# Side-chain replacements in a nanobody against a VRR-NUC domain-containing protein

The target was a VRR-NUC domain-containing protein from *Gemmata massiliana*.

Target sequence: MGMKIPRNVADDCLRLAGIDPLEGASESEFQAQLVREAKRLGWECYHTHDSRRSEAGFPDLVLIRGPVLIVAELKVKRNKPTAAQVKWLELFAGAGARAFHWRPENWAEIVEQLRAA

Starting nanobody (both chains numbered sequentially): QVQLQESGGGLVQPGGSLRLSCAASGSSVSSYNMGWYRQPPGKQREWVATIQIDGPKIYADSVKGRFAISRDNAKNTVYLQMNDLKPEDTAVYYCNAYRGARDSWGQGTQVTVSS

In silico complex, binder last:
Amino acid sequence: MGMKIPRNVADDCLRLAGIDPLEGASESEFQAQLVREAKRLGWECYHTHDSRRSEAGFPDLVLIRGPVLIVAELKVKRNKPTAAQVKWLELFAGAGARAFHWRPENWAEIVEQLRAA
Amino acid sequence: QVQLQESGGGLVQPGGSLRLSCAASGSSVSSYNMGWYRQPPGKQREWVATIQIDGPKIYADSVKGRFAISRDNAKNTVYLQMNDLKPEDTAVYYCNAYRGARDSWGQGTQVTVSS
Repeated sequence: MGMKIPRNVADDCLRLAGIDPLEGASESEFQAQLVREAKRLGWECYHTHDSRRSEAGFPDLVLIRGPVLIVAELKVKRNKPTAAQVKWLELFAGAGARAFHWRPENWAEIVEQLRAA
Repeated sequence: QVQLQESGGGLVQPGGSLRLSCAASGSSVSSYNMGWYRQPPGKQREWVATIQIDGPKIYADSVKGRFAISRDNAKNTVYLQMNDLKPEDTAVYYCNAYRGARDSWGQGTQVTVSS
């Protein structure tokens, strides 16, 4: 039998042992973990593929579940949103979306935002 | 630009209750996700609770069932009702208004839970 622990079970085991799976994560690892959790919680997820073909600063993630629209810009380490990214987040917020700038340190809050409906 | 002022902190015995207030000026609390954060002695600031622009409330696991966030748009004020307080709840509590990448912080109010 090929022993393969599902990724969400492995992450749960690390959390119970007090290990944060997002510690030191790259932006792509953070995005992948976030998308996996969002899908588990029933969100439809879209991420921008090639920013050079998108309007400058468009958010990294668009998440939809029922009447709720979340857009998020993801950053790791000390990286900050650009002025164009801030502009897009404000435009989405003004249009009624839940617009966020998220870092791995926000994980507890992110999970609760994804659970709320 | 919204400005925030917390009040209602103090010294309370374990098991006691306090209600924190966050009075806003310059903009309406209804235009923001409103949150409470706390900084325990010698530790980093941590998230406590959020009331979202469209109304839903979310809580950190450590305070679920004991704390309640609420918003009064007419008074332009957000509250944190804290019940069954524990020594671990000792911290400076900060109010936060967040929308997009824009956020504003209050000055903080001290809560001390001690016998």

All structures and binding effects described here were computed, and experiments might show something different.

## Candidate 1

Gly100Asn altered a CDR3 residue whose backbone was hydrogen-bonded to that of Ala99, in a target strand. When introduced into the nanobody, it was predicted to impair binding. No reliable pose emerged, but a polar amide may have suited the nearby target residues Leu89 and Ala93 poorly.

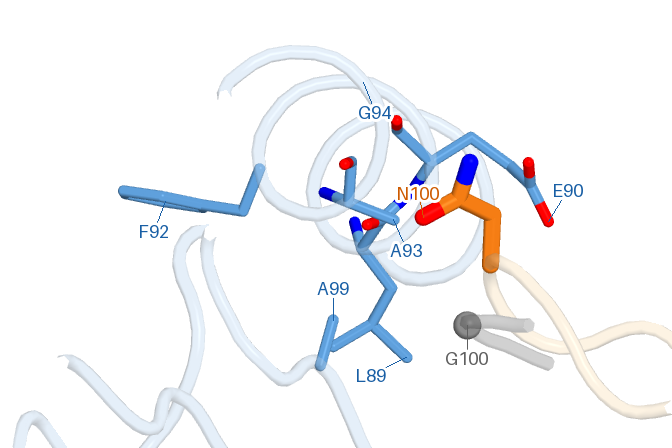
Gly100Asn overlaid on the baseline pose near target Leu89, Ala93 and Ala99, with the old side chain gray, the new one orange and target residues blue. Dashes in these pictures mark polar contacts in a single prediction; a bond that most other predictions lack is treated as absent in the text.

## Candidate 2

Ile58Phe replaced a CDR2 side chain lying against Glu112 and Gln113 of a target helix. With it applied, the hold on the target was expected to weaken. The variant could not be placed confidently; perhaps a rigid ring fitted the helix less well than compact isoleucine.

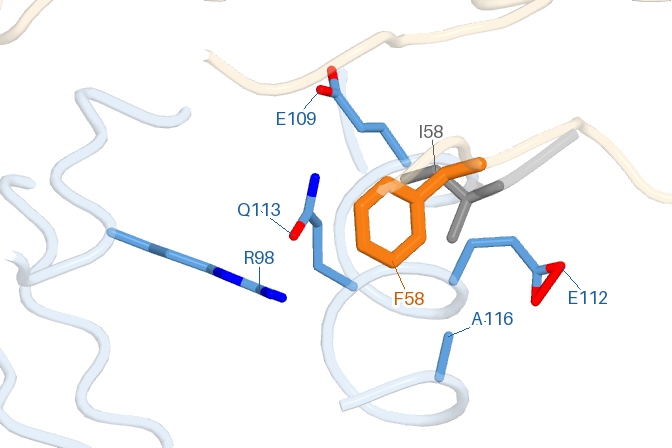
Ile58Phe beside target Glu112 and Gln113.

## Candidate 3

Arg102Glu reversed the charge of a CDR3 residue that rested against target Glu90 and formed a salt bridge with it. Judged against the baseline, the predicted hold was looser. The pose was uncertain, but exchanging attraction for repulsion was the likely cause.

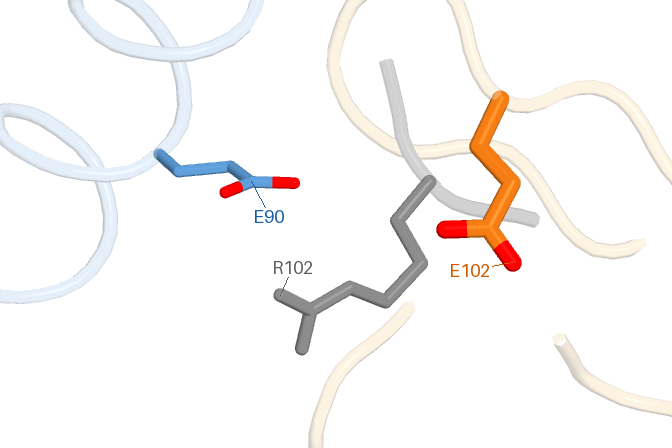
Arg102Glu beside target Glu90.

## Candidate 4

Gln52Asp in CDR2 accompanied Tyr98Ser and Ala101Phe in CDR3. Gln52 had hydrogen-bonded to target Arg98 and lain against it and Gln113. Tyr98 had contacted target Phe100 and hydrogen-bonded to the backbone of His101, while Ala101 met target Val86. Modelling suggested that the combination loosened binding greatly. No dependable pose resulted, and although phenylalanine may have crowded Val86, no replacement could be blamed individually.

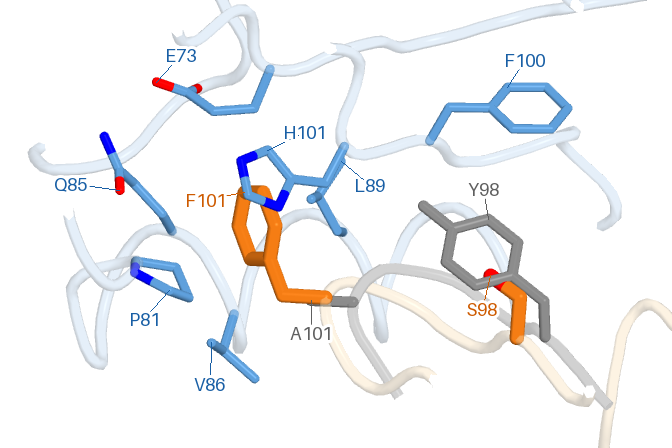
Ala101Phe and Tyr98Ser near target Val86, Phe100 and His101.

## Candidate 5

This candidate combined Thr50Asn, Ile58Arg and Tyr98Asp. Thr50, in CDR2, had only grazed target Glu109 and Gln113; Ile58 had lain on the same helix, and Tyr98 against target Phe100 and His101. Introducing them brought a large decline in predicted binding, with no settled pose. Placing charges at formerly uncharged packing positions may have contributed.

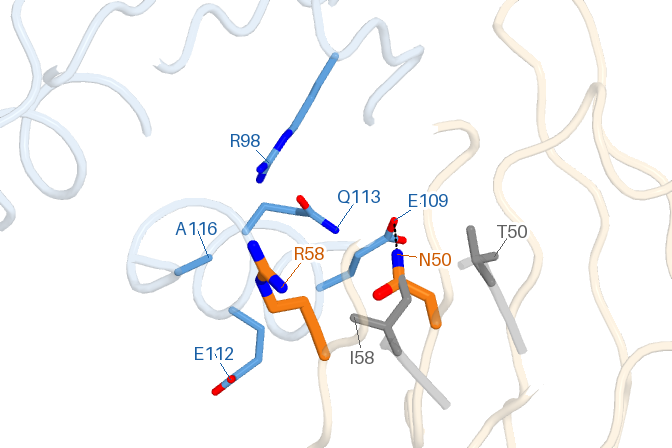
Ile58Arg and Thr50Asn near target Glu109, Glu112 and Gln113.

## Candidate 6

Arg99Gly and Arg102Asn removed the CDR3 arginines that had met target Ala93 and Glu90, respectively. Together they were predicted to impair binding severely. The complex was poorly defined, plausibly because packing and a salt bridge on the same helix were surrendered at once.

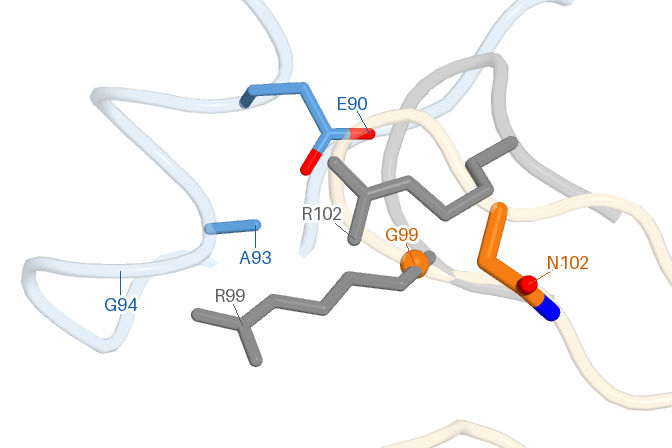
Arg99Gly and Arg102Asn overlaid on the baseline pose near target Glu90 and Ala93.

## Candidate 7

Pro56Glu, Tyr98Trp and Gly100Trp were made together. Pro56, in CDR2, had scarcely reached target Arg98, whereas Tyr98 and Gly100 had engaged the target strand from Ala99 to His101. Binding was expected to weaken sharply. No trustworthy pose was obtained; the tryptophans may have been too bulky, although their effects were not separated from that of the glutamate.

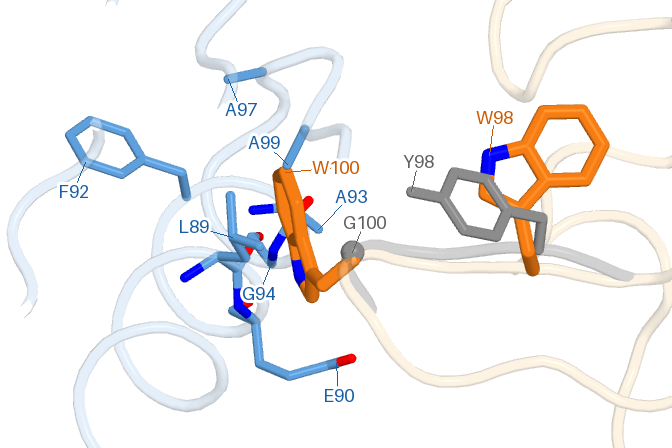
Gly100Trp and Tyr98Trp overlaid on the baseline pose near target Leu89, Ala93 and Ala99.

## Candidate 8

Arg99Lys retained the positive charge of the residue lying against target Ala93. Relative to the baseline, the computed hold was looser, and the placement doubtful. Charge alone apparently did not suffice, and lysine may have lacked the flat packing surface of a guanidinium group.

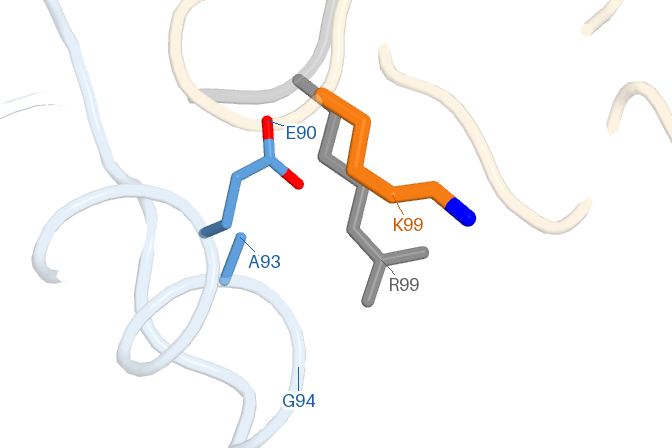
Arg99Lys overlaid on the baseline pose near target Glu90, Ala93 and Gly94.

## Candidate 9

Arg99Tyr put an aromatic ring at that same contact with target Ala93. The modelled complex indicated tighter binding, and this candidate became the baseline. Tyr99 kept the contact and added a hydrogen bond to the backbone of target Gly94. A flat ring with a polar edge probably suited this patch, where small side chains left the backbone accessible.

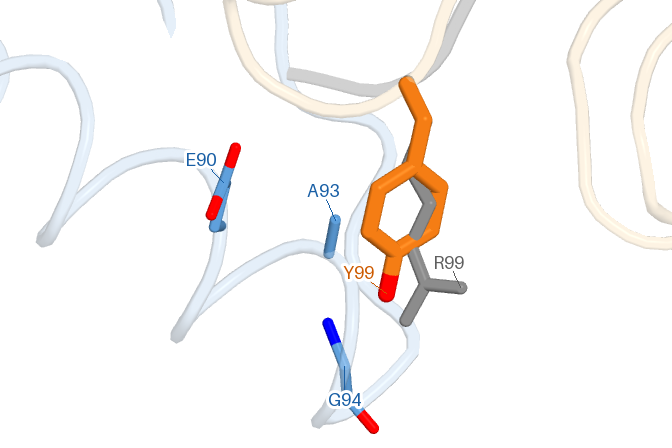
Arg99Tyr beside target Ala93 and Gly94.

## Candidate 10

Tyr99Phe, Gly100Glu and Ala101Gly changed consecutive CDR3 residues. Tyr99 had engaged target Ala93 and Gly94, and Ala101 target Val86; Gly100 now only skirted the target's Leu89, Glu90, Ala93 and adjoining strand. The result was a steep decline in predicted binding, without a credible pose. A carboxylate near Glu90, the missing hydroxyl and reduced packing were all possible causes.

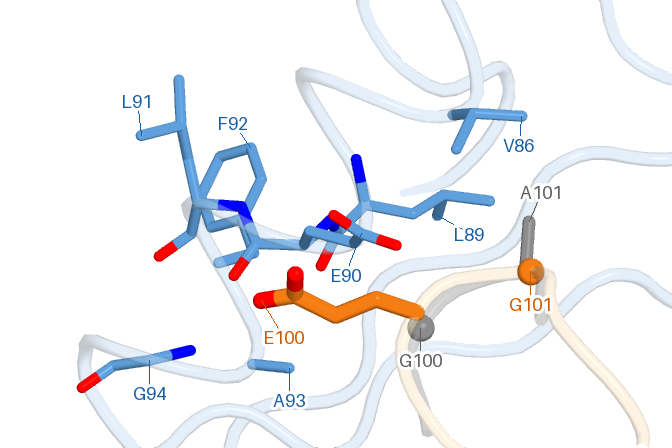
Gly100Glu and Ala101Gly overlaid on the baseline pose near target Val86, Leu89 and Glu90.

## Candidate 11

Tyr59Trp in CDR2 was joined by Tyr98Phe and Ala101Phe. Tyr59 had brushed target Glu112, Tyr98 had bound target Phe100 and His101, and Ala101 had touched Val86. In this nanobody, the set was predicted to impair binding greatly, and the pose was unresolved. Ala101Phe was shared with candidate 4, which again suggested crowding without establishing it.

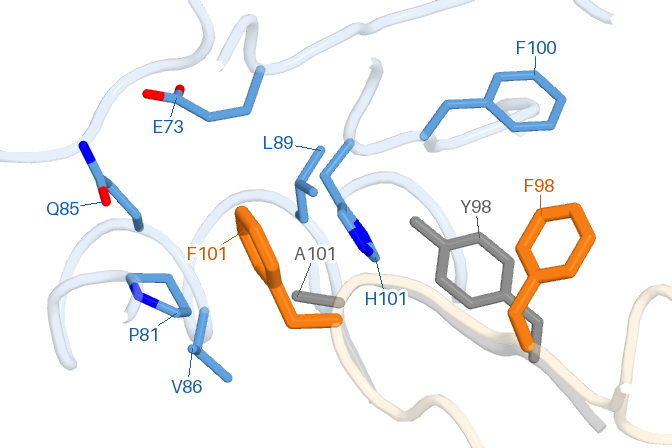
Ala101Phe and Tyr98Phe near target Val86, Phe100 and His101.

## Candidate 12

Asp54Lys and Tyr59Gly in CDR2 were combined with Gly100Asp. Asp54 had formed a salt bridge with target Arg98, while Tyr59 and Gly100 made only marginal contacts. With these applied, binding was expected to weaken considerably. No reliable arrangement was found, but like charges may have clashed, with Lys54 facing target Arg98 and Asp100 near target Glu90.

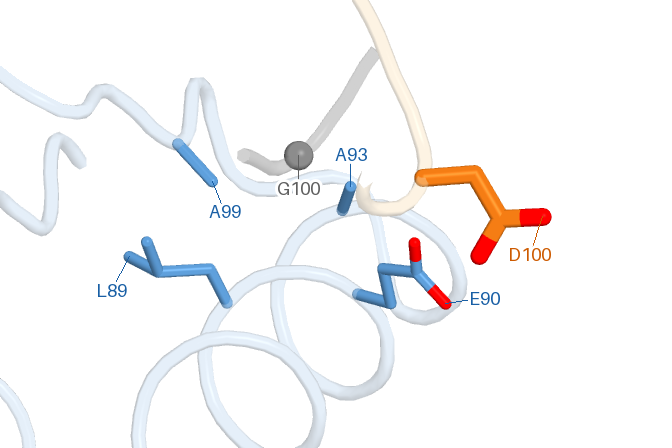
Gly100Asp overlaid on the baseline pose near target Leu89, Glu90 and Ala93.

## Candidate 13

Gln52Asn, Pro56Leu and Gly100Val came next. In the baseline, Gln52 lay against target Arg98 and hydrogen-bonded to Gln113, while Pro56 and Gly100 hardly touched the target. The predicted hold was far firmer, and all three replacements were carried forward.

Asn52 preserved the bond to target Gln113, Leu56 reached target Ala116, and Val100 settled against target Leu89 and Glu90. Modest hydrophobic side chains probably filled underused space, although none was tested alone. Tyr99 lost its hydrogen bond to target Gly94, so that bond appeared dispensable.

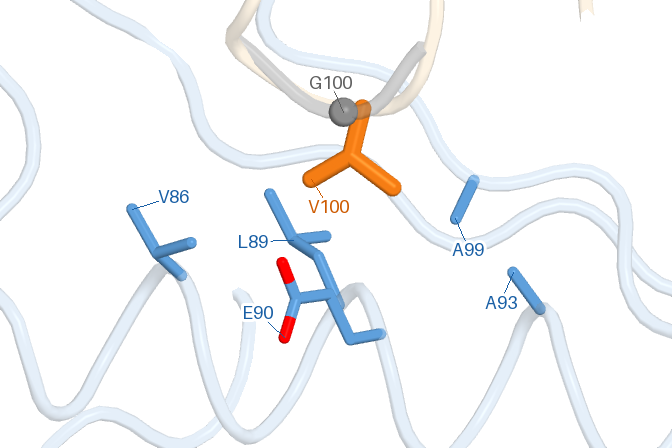
Gly100Val near target Leu89 and Glu90, with the previous binder overlaid on the new pose.

## Candidate 14

Tyr98Thr and Asp103Ala both lay in CDR3. Tyr98 had contacted target Phe100 and the backbone of His101, whereas Asp103 had no stable partner. Modelling suggested that the pair tightened binding, and it entered the baseline.

Neither new residue touched the target consistently, but the nanobody's Ala101 gained packing against target His101. The loop may have settled differently, though the contacts did not fully explain the gain. The ring at position 98 was evidently unnecessary in this background.

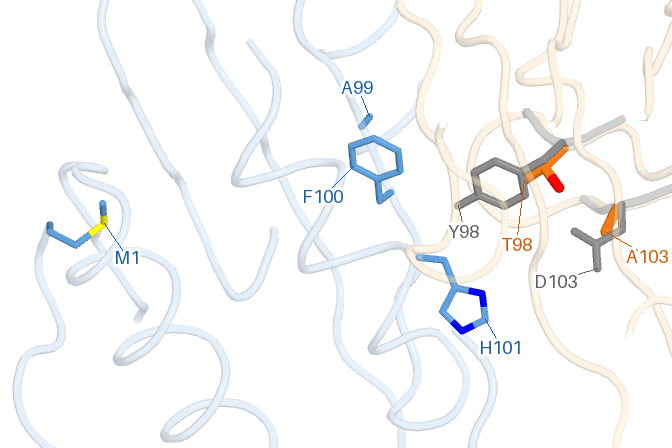
Tyr98Thr and Asp103Ala near target Ala99, Phe100 and His101.

## Candidate 15

Thr50Pro and Arg102Gly replaced a threonine that by now hydrogen-bonded to target Glu109 and the arginine paired with target Glu90. Introducing both produced a large fall in predicted binding and left the pose undetermined. Neither new residue could supply the former interaction, and proline may also have distorted the nanobody's backbone.

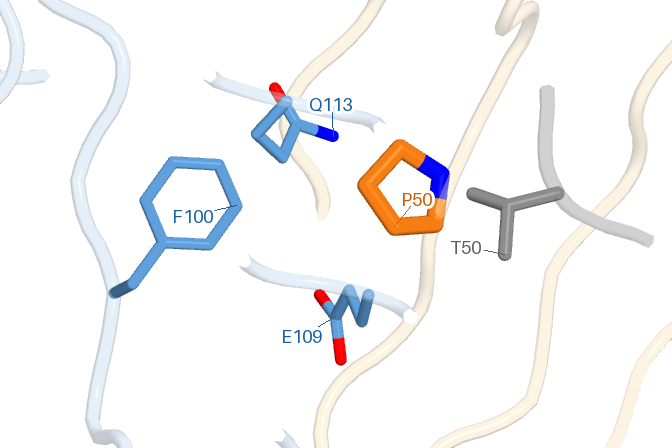
Thr50Pro near target Phe100, Glu109 and Gln113.

## Candidate 16

Tyr99His placed a smaller ring at the contact with target Ala93. It was predicted to have essentially no effect on binding, and the baseline was retained. His99 only grazed target Glu90, so the contacts did not explain the tolerance, though tyrosine was apparently not uniquely suitable.

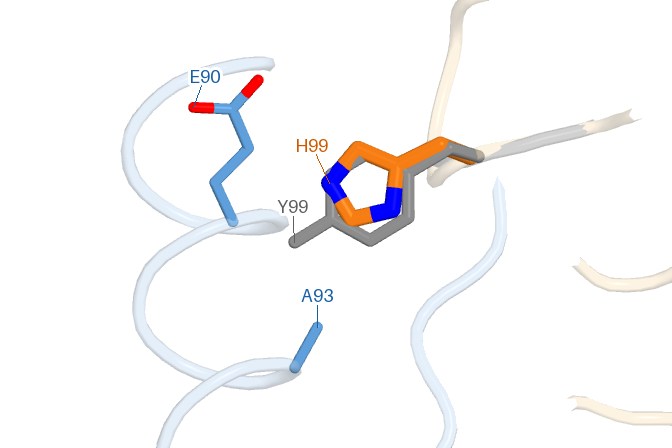
Tyr99His beside target Glu90 and Ala93.

## What the predictions favored

The best design was candidate 14, carrying Gln52Asn, Pro56Leu, Tyr98Thr, Arg99Tyr, Gly100Val and Asp103Ala. Its interface was modelled confidently, and its predicted binding far exceeded that of the starting nanobody.

Final sequence: QVQLQESGGGLVQPGGSLRLSCAASGSSVSSYNMGWYRQPPGKQREWVATINIDGLKIYADSVKGRFAISRDNAKNTVYLQMNDLKPEDTAVYYCNATYVARASWGQGTQVTVSS

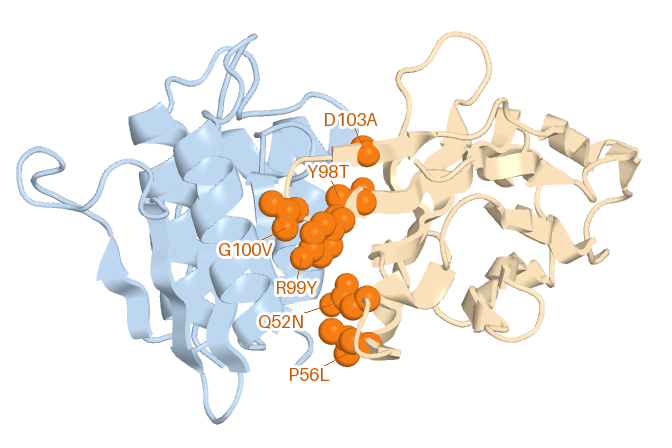
The final complex, with the target pale blue, the nanobody pale orange and side chains differing from the start as orange spheres.

Along the target helix bearing Leu89, Glu90 and Ala93, the predictions favored a CDR3 with a polar aromatic ring at 99, a compact hydrophobic residue at 100 and arginine at 102 to pair with Glu90. The nanobody's Ala101 remained small against target His101, while threonine at 98 and alanine at 103 were favored as a pair.

Around the target helix bearing Glu109, Glu112 and Gln113, the preferred design offered hydrogen bonds from Tyr37, Thr50 and Asn52, packing from Trp47 and Ile58, and a salt bridge from Lys64. Leu56 covered target Ala116, and Asp54 paired with target Arg98. The framework residues Tyr37, Trp47 and Lys64 were never varied, nor was Asp61, which remained near the like-charged target Glu112.

Single replacements argued against phenylalanine at binder position 58, lysine at 99, asparagine at 100 and glutamate at 102. Less directly, the combined replacements disfavored acidic residues or tryptophan at 100, phenylalanine at 101, proline at 50 and charge reversal at 54. Overall, the predictions favored preserving the salt bridges and adding hydrophobic contact with side chains of moderate size.